Designing a minibinder against the ribonuclease P protein component

The target is the protein component of ribonuclease P from Eubacteriales, part of the enzyme that trims precursor tRNA. Its binding site spans helices, strands and loops, and combines tyrosines and aliphatic side chains with polar groups and many lysines and arginines.

Target sequence: MANFFSLKKNSEYRNVYRNGKSAANRYLVLYMFPNKGNGRRFGFSISKKVGKAVCRNRLRRILKEICRLNLDRFPDGQDYIFIVRQPSCDQDYHQLEKHLWHVFEKLNPQERL

The starting minibinder has 68 residues: NGETEVEREERSMRNFAKGWLKRAIKKAKTPDEREVAKEIALLMMVQFAEDLGVAEDDVDVSFISEDD

Backbone model:
């Protein structure tokens, strides 16, 4: 909980979009980029095309909660941007959690040493 | 010149999104990856407009559909 931080500035988002690695599934896109010791910082991008404000606010709250409760599963020293795609609007907490881990694992397959 | 601060910031952010989209399209290997790139570019422009206090309908996003 003390290690959960938000990306806030446009320049921070631009840096991750410009330089980060990414993966997508039907529901989410994930960008990741090292931040040189700024802990784990999370940004959530949800356009009006995804749904009404109530839906967008709900999606943001759910995704933040999943990240906050599972901080130890996210590598430290990384900036994360989750981009929410249109089919997510009718998904519940458990469905969104599955989609989040699916896209995360696409981007972070285990590597052999 | 005749450009306001908001107009300058919007142009700067549009130039960023346009450059980013060109690179993402070059890297895309499938039509779906190209469509995802266009979705992301649109999301960038909407987010930038909200940060500037500009109505989404007033933001020029034509570069997404015409040149890519």
């Amino acid at each position: 909980m003390a290690n959960f931080f938000s990306l806030k500035k446009n320049s921070e988002y631009r840096n991750v979009y410009r330089n980060g690695k990414s993966a997508a599934n039907r529901y989410l896109v994930l960008y990741m980029f090292p931040n040189k010791g700024n802990g784990r910082r999370f940004g959530f991008s949800i356009s009006k095309k995804v749904g009404k404000a109530v839906c967008r606010n709900r999606l943001r709250r759910i995704l933040k909660e999943i990240c906050r409760l599972n901080l130890d599963r996210f590598p430290d020293g990384q900036d994360y941007i989750f981009i929410v795609r249109q089919p997510s609007c009718d998904q519940d907490y458990h469905q969104l959690e599955k989609h989040l881990w699916h896209v995360f694992e696409k981007l972070n397959p285990q590597e052999r040493l | 010149n005749g450009e306001t601060e908001v107009e300058r910031e919007e142009r700067s952010m549009r130039n960023f999104a346009k450059g980013w989209l060109k690179r993402a399209i070059k890297k895309a290997k499938t039509p779906d990856e190209r469509e995802v790139a266009k979705e992301i570019a649109l999301l960038m422009m909407v987010q930038f407009a909200e940060d500037l206090g500009v109505a989404e309908d007033d933001v020029d996003v034509s570069f997404i559909s015409e040149d890519d």

All structures and binding effects here are computed predictions, and none is measured. Each candidate is made from the best design so far, called the template, and is compared with it. Residues belong to the binder unless identified as the target's.

The first candidate combines Ile40Leu and Phe48Asn, and predicted binding is essentially unchanged. Both positions lie in the binder's second helix. Leucine keeps isoleucine's contacts with target Tyr31 and Ile83 and also reaches target Tyr17. Asn48 trades the ring's packing against target Asn10 and Arg14 for a hydrogen bond to the former, while binder Ser12 gains one to the latter. These exchanges may balance out, and the template stays as it is.

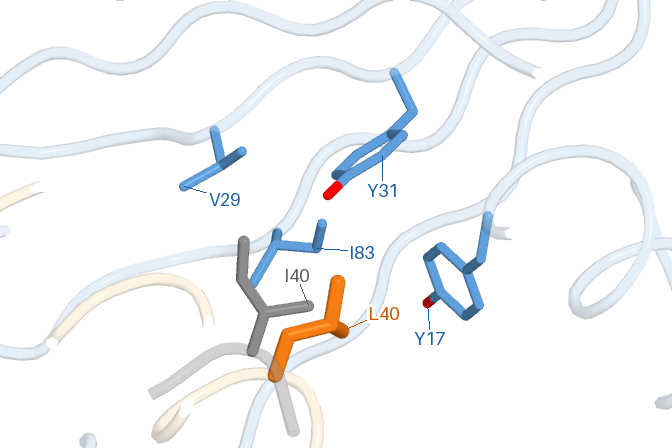
Ile40Leu, with the old side chain in gray, the new one in orange, and target Tyr17, Val29, Tyr31 and Ile83 in blue. Throughout, dashed lines are the polar contacts of just the one model drawn; only those that persist from model to model count as bonds in the text.

Thr30Asp with Glu39Asp comes out about level in the prediction. Loop position 30 has no lasting target contact in either form. In the second helix, Glu39 forms a salt bridge with target Arg85, which the shorter aspartate scarcely reaches. Leu43 gains contact with target Ile46, but Trp20 stops packing against target Tyr17 and Asp51 loses its hydrogen bond to target Asn10. The salt bridge seems dispensable in this setting. Neither substitution is kept.

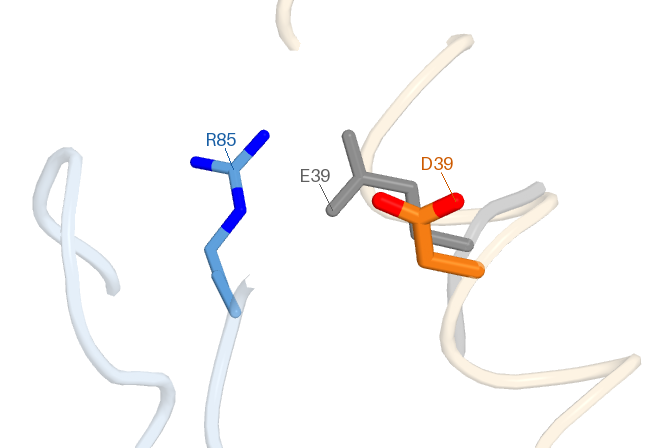
Glu39Asp beside target Arg85.

Ile40Tyr together with Asp51Tyr is predicted to impair binding. In the template, Ile40 rests against target Tyr31 and Ile83, and Asp51 hydrogen-bonds to target Asn10. The candidate cannot be placed reliably on the target, so its contacts are unknown. Tyrosine may be too bulky at position 40, but either substitution could be responsible, and both are dropped.

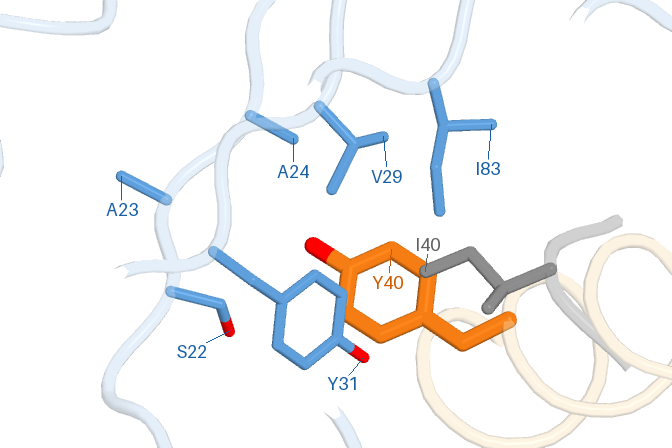
Ile40Tyr with target Ala24, Val29, Tyr31 and Ile83.

The candidate carrying Glu35Gln and Asp51Glu is expected to be a stronger binder. Position 35, in the second helix, holds no steady contact before or after, and Glu51 only grazes target Asn10 where aspartate made a hydrogen bond. The contacts do not explain the gain. Both substitutions enter the template.

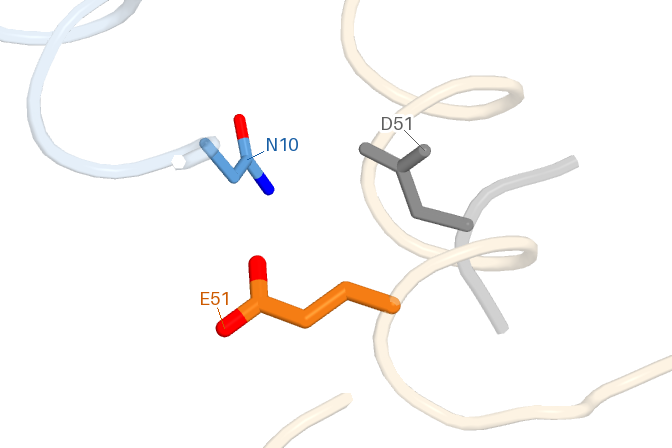
Asp51Glu beside target Asn10.

With Phe16Trp and Asp32Asn, predicted binding is reduced. In the first helix, tryptophan lies against target Arg14 and Arg18 just as phenylalanine does. In the second, neutral Asn32 gives up the aspartate's salt bridge to target Arg85. The lost charge pair may contribute, though the larger ring could also carry a cost. The template keeps its own residues.

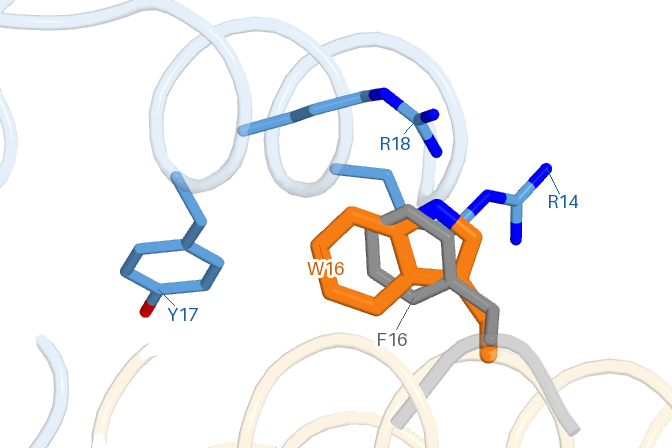
Phe16Trp with target Arg14, Tyr17 and Arg18.

Met13Asp and Gln47Ile together are expected to hurt. Asp13, in the first helix, replaces methionine's packing against target Arg14 with a salt bridge, and position 47, in the second, touches target Tyr13 in both forms. Glu51 gains contacts with target Lys9 and Asn10, while Glu56 loses its salt bridge to target Lys48. The new contacts apparently do not repay what is given up, and the candidate is set aside.

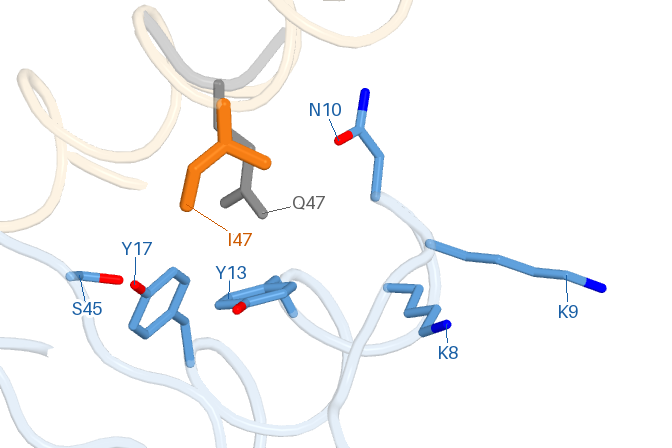
Gln47Ile among target Asn10, Tyr13, Tyr17 and Ser45.

Glu39Pro with Glu51Asp comes out far behind in the prediction. No dependable bound arrangement emerges. Proline removes the carboxylate that pairs with target Arg85 and, lacking a backbone amide hydrogen, probably disturbs the second helix. The return to aspartate near target Asn10 may add to the loss. Neither is retained.

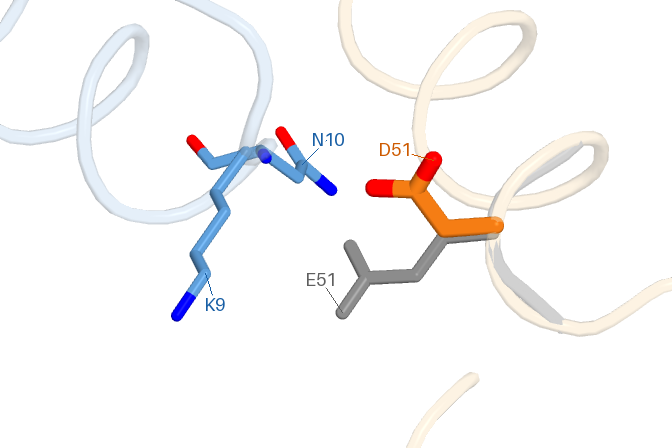
Glu51Asp near target Lys9 and Asn10, with the candidate superimposed on the template's pose.

Pairing Asp32Gly with Glu51Asp is predicted to impair binding. The template's salt bridge from Asp32 to target Arg85 is no longer possible, and glycine could loosen the helix. The candidate's position on the target is too uncertain to read new contacts from, and the effect of shortening Glu51 cannot be separated out. The template stands.

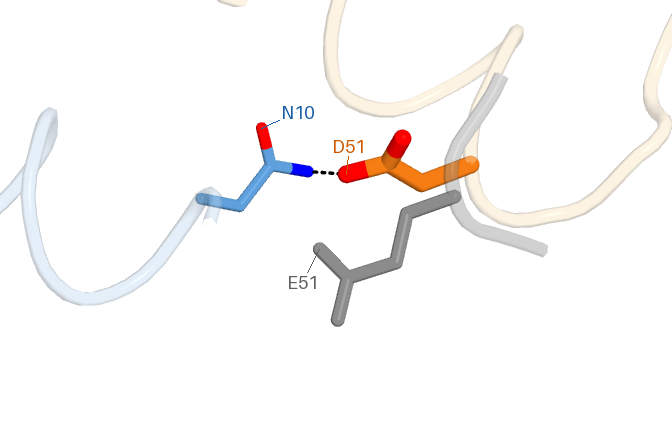
Glu51Asp beside target Asn10.

Glu51Ala plus Glu56Arg is expected to give a weaker binder. Glu51 has only a light contact with target Asn10 to lose, but Glu56, in a loop, forms a salt bridge with target Lys48. An arginine there would plausibly be repelled, although the modelled complex is too uncertain to show this. Both glutamates stay.

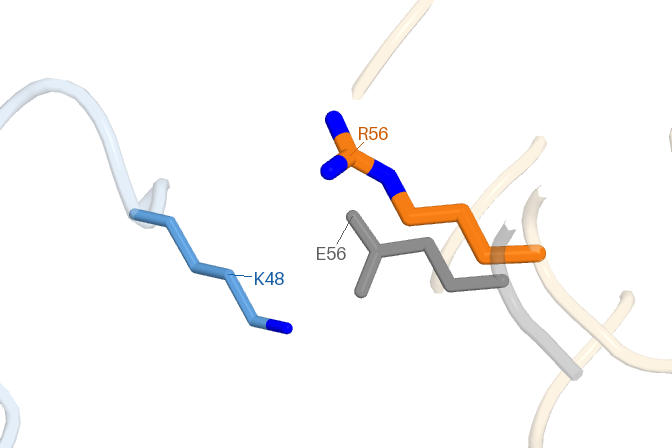
Glu56Arg beside target Lys48.

Ile40Thr combined with Leu43Ala is predicted to improve binding greatly. Threonine, branched like isoleucine, preserves the packing against target Tyr17, Tyr31 and Ile83 and adds a hydrogen bond to target Tyr31. Leu43 lies along target Ser45, Ile46 and Ser47, whereas alanine meets target Ile83. Trp20, Val36 and Leu42 gain contacts with target Tyr31, Val29 and Ser47, respectively, which suggests that the smaller side chains let the binder settle closer. The pair shares the credit and is carried forward.

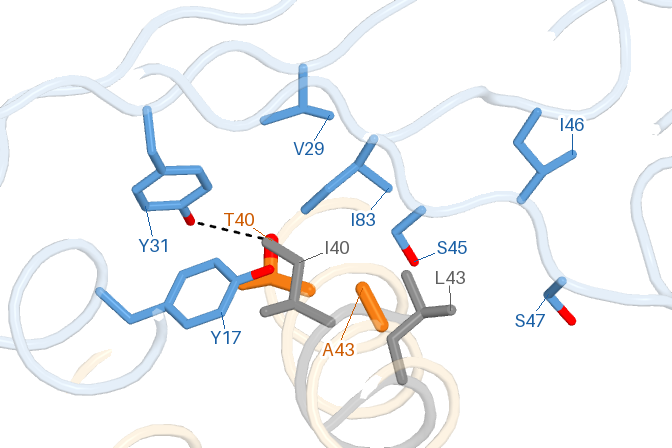
Ile40Thr and Leu43Ala with target Tyr17, Tyr31, Ser45, Ile46, Ser47 and Ile83.

With Met13Gln and Thr40Leu, predicted binding is sharply reduced. Gln13 exchanges packing against target Arg14 for hydrogen bonds to it and to target Asn10. Leu40 touches target Val29, Tyr31 and Ile83 but loses target Tyr17 and the hydrogen bond, and the contacts just gained by Trp20, Val36 and Leu42 disappear. Leucine seemed an adequate replacement for isoleucine, but probably cannot reproduce threonine's close, polar fit. The template is unaltered.

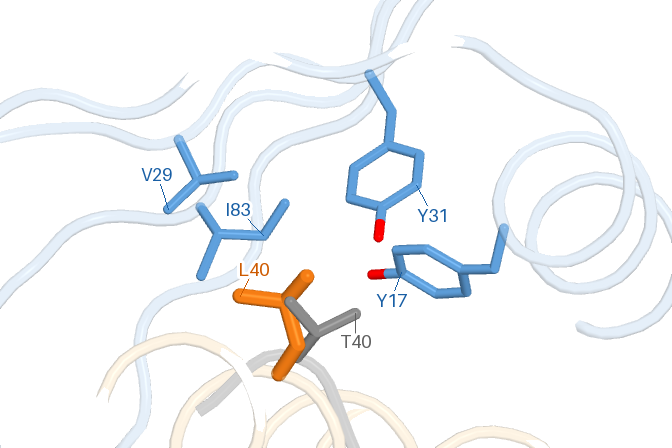
Thr40Leu with target Tyr17, Val29, Tyr31 and Ile83.

Phe16Tyr and Asp32Thr leave predicted binding about the same. Phe16 here contacts target Arg14, Tyr17 and Arg18, and tyrosine keeps only the first. Thr32 loses the salt bridge to target Arg85, and hydrogen bonds from Gln47 to target Tyr13 and from Glu51 to target Asn10 also go. The contacts do not explain why this costs so little, but Asp32 appears not to be essential. Neither substitution is adopted.

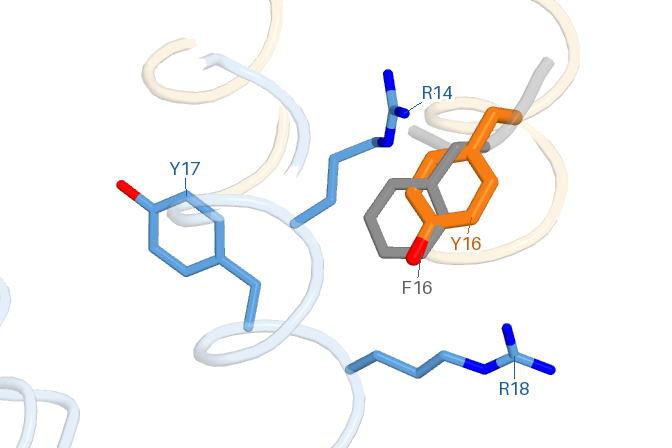
Phe16Tyr with target Arg14, Tyr17 and Arg18.

The candidate with Glu50Phe and Glu56His comes out behind in the prediction. Phe50, in the second helix, forfeits a salt bridge to target Arg60 and finds no steady partner. His56 still touches target Lys48 but lacks glutamate's hydrogen bonds to that residue's backbone and to target Ser47. Thr40 and Gln47 lose their hydrogen bonds too. Removing two acids beside a basic surface is a likely cause, and the template keeps both.

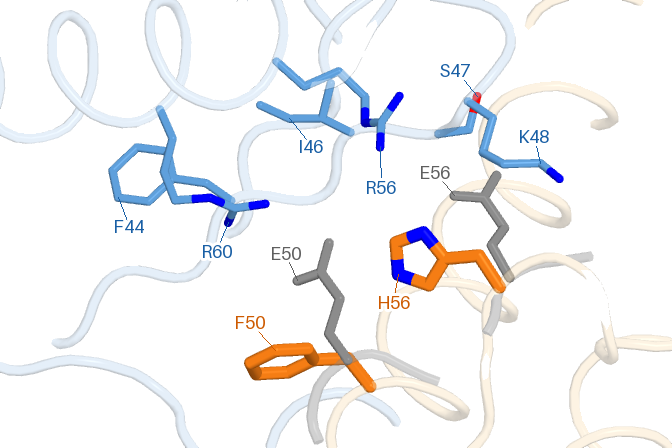
Glu56His and Glu50Phe with target Ser47, Lys48, Arg56 and Arg60.

Leu52Tyr on its own is expected to help. Leucine, late in the second helix, makes no persistent target contact, and tyrosine only brushes target Asn10, while Glu56 loses its hydrogen bond to target Ser47. The gain belongs to this substitution, though the contacts offer little reason for it. Tyr52 joins the template.

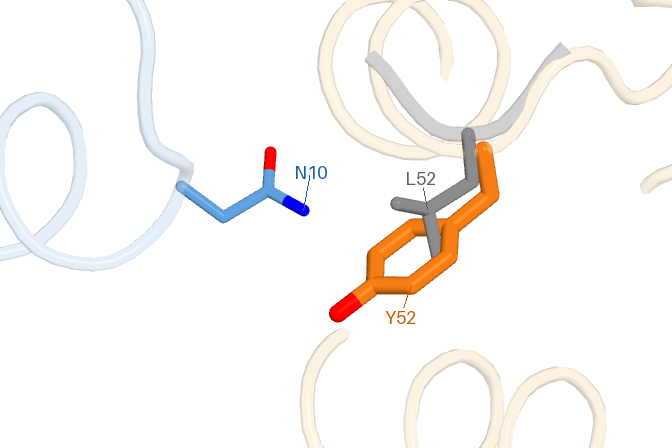
Leu52Tyr beside target Asn10.

Glu39Tyr is predicted to impair binding severely. The ring still lies against target Arg85, but the salt bridge is gone, and new hydrogen bonds from Gln35 to that arginine and from Glu56 to target Ser47 do not compensate. Since aspartate was tolerated earlier with hardly any contact, the cost may come from lost negative charge or added bulk more than from the bridge itself. Glu39 stays.

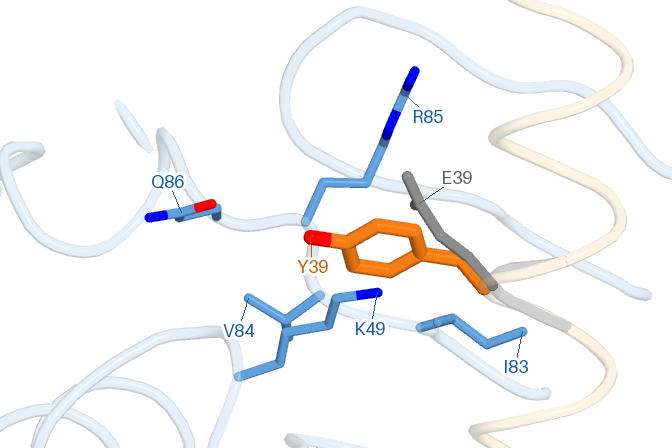
Glu39Tyr with target Lys49, Ile83, Arg85 and Gln86.

Ala55Asp makes no clear difference to predicted binding. Alanine in this loop does not engage the target, whereas aspartate forms a salt bridge with target Lys48, and Glu56 regains its hydrogen bond to target Ser47. The charge pair may earn little more than it costs in displaced water. It is not taken forward.

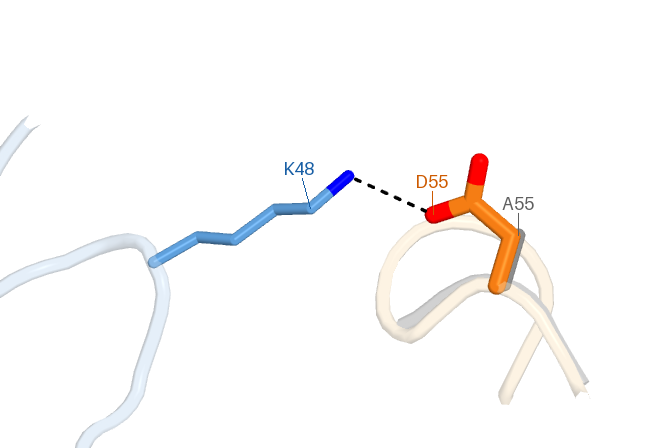
Ala55Asp beside target Lys48.

Phe16Glu with Asp67Tyr comes out ahead in the prediction. Where phenylalanine rests against target Arg14 and Arg18, glutamate forms salt bridges with both. Position 67, in the third helix, has no stable target contact either way. Glu56 recovers its hydrogen bond to target Ser47, while Val46 loses contact with that serine and Phe48 and Glu51 each lose a hydrogen bond to target Asn10. Charge pairing at position 16 is the likelier explanation, though it is not tested alone. Both substitutions pass into the template.

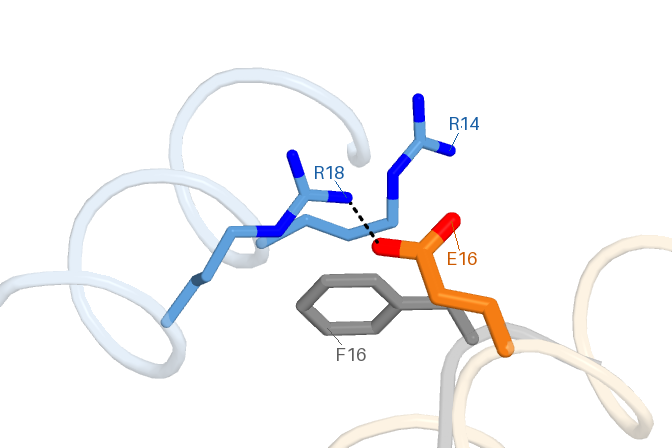
Phe16Glu with target Arg14 and Arg18.

Leu42Lys and Phe48Arg are expected to make a weaker binder. Leu42, in the second helix, sits against target Ser47 and Lys49, and lysine instead puts a positive charge beside the latter. Arg48 makes fuller contact with target Asn10 than phenylalanine does, but approaches target Arg14. Repulsion at either place could account for the loss, and both substitutions are dropped.

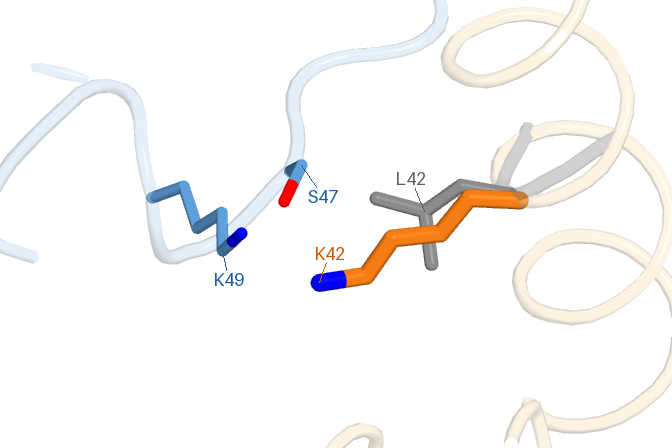
Leu42Lys with target Ser47 and Lys49.

The best design overall carries Phe16Glu, Glu35Gln, Ile40Thr, Leu43Ala, Asp51Glu, Leu52Tyr and Asp67Tyr. It is predicted to bind far better than the starting minibinder, and its interface is modelled with confidence.

Final sequence: NGETEVEREERSMRNEAKGWLKRAIKKAKTPDERQVAKETALAMMVQFAEEYGVAEDDVDVSFISEYD

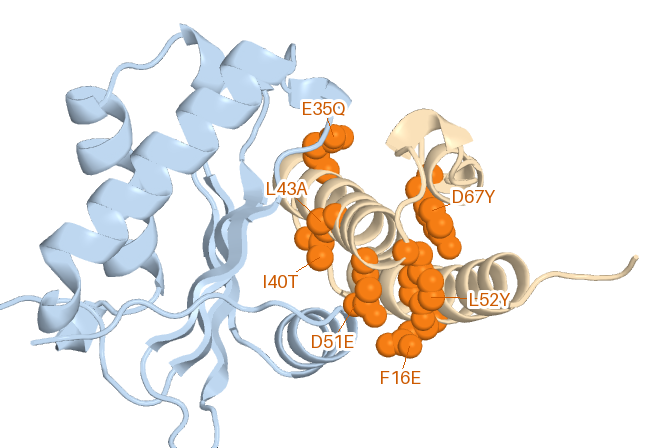
The whole final complex, with the target in pale blue, the binder in pale orange, and side chains that differ from the start as orange spheres.

The predictions favor a closely fitting core with acidic residues around it. The largest gain comes from small side chains at binder positions 40 and 43 together: threonine against target Tyr17, Tyr31 and Ile83, hydrogen-bonded to target Tyr31, and alanine against target Ile83. Trp20 adds a hydrogen bond to the backbone of target Tyr17, and nonpolar Met13, Val36, Leu42 and Met44 extend the packing.

Around that core, the favored design sets Glu16 against target Arg14 and Arg18, Glu39 and the more replaceable Asp32 against target Arg85, and Glu56 and Asp57 against target Lys48. Polar Gln47 and Glu51 cover target Asn10, and tyrosine is preferred at position 52 for reasons that remain unclear. The predictions argue against bulky residues at 40, tyrosine or proline at 39, and positive charges at 42, 48 or 56, although most of these were tried only in pairs. An extra salt bridge does not by itself ensure better predicted binding, as the candidates with aspartate at 13 and 55 show.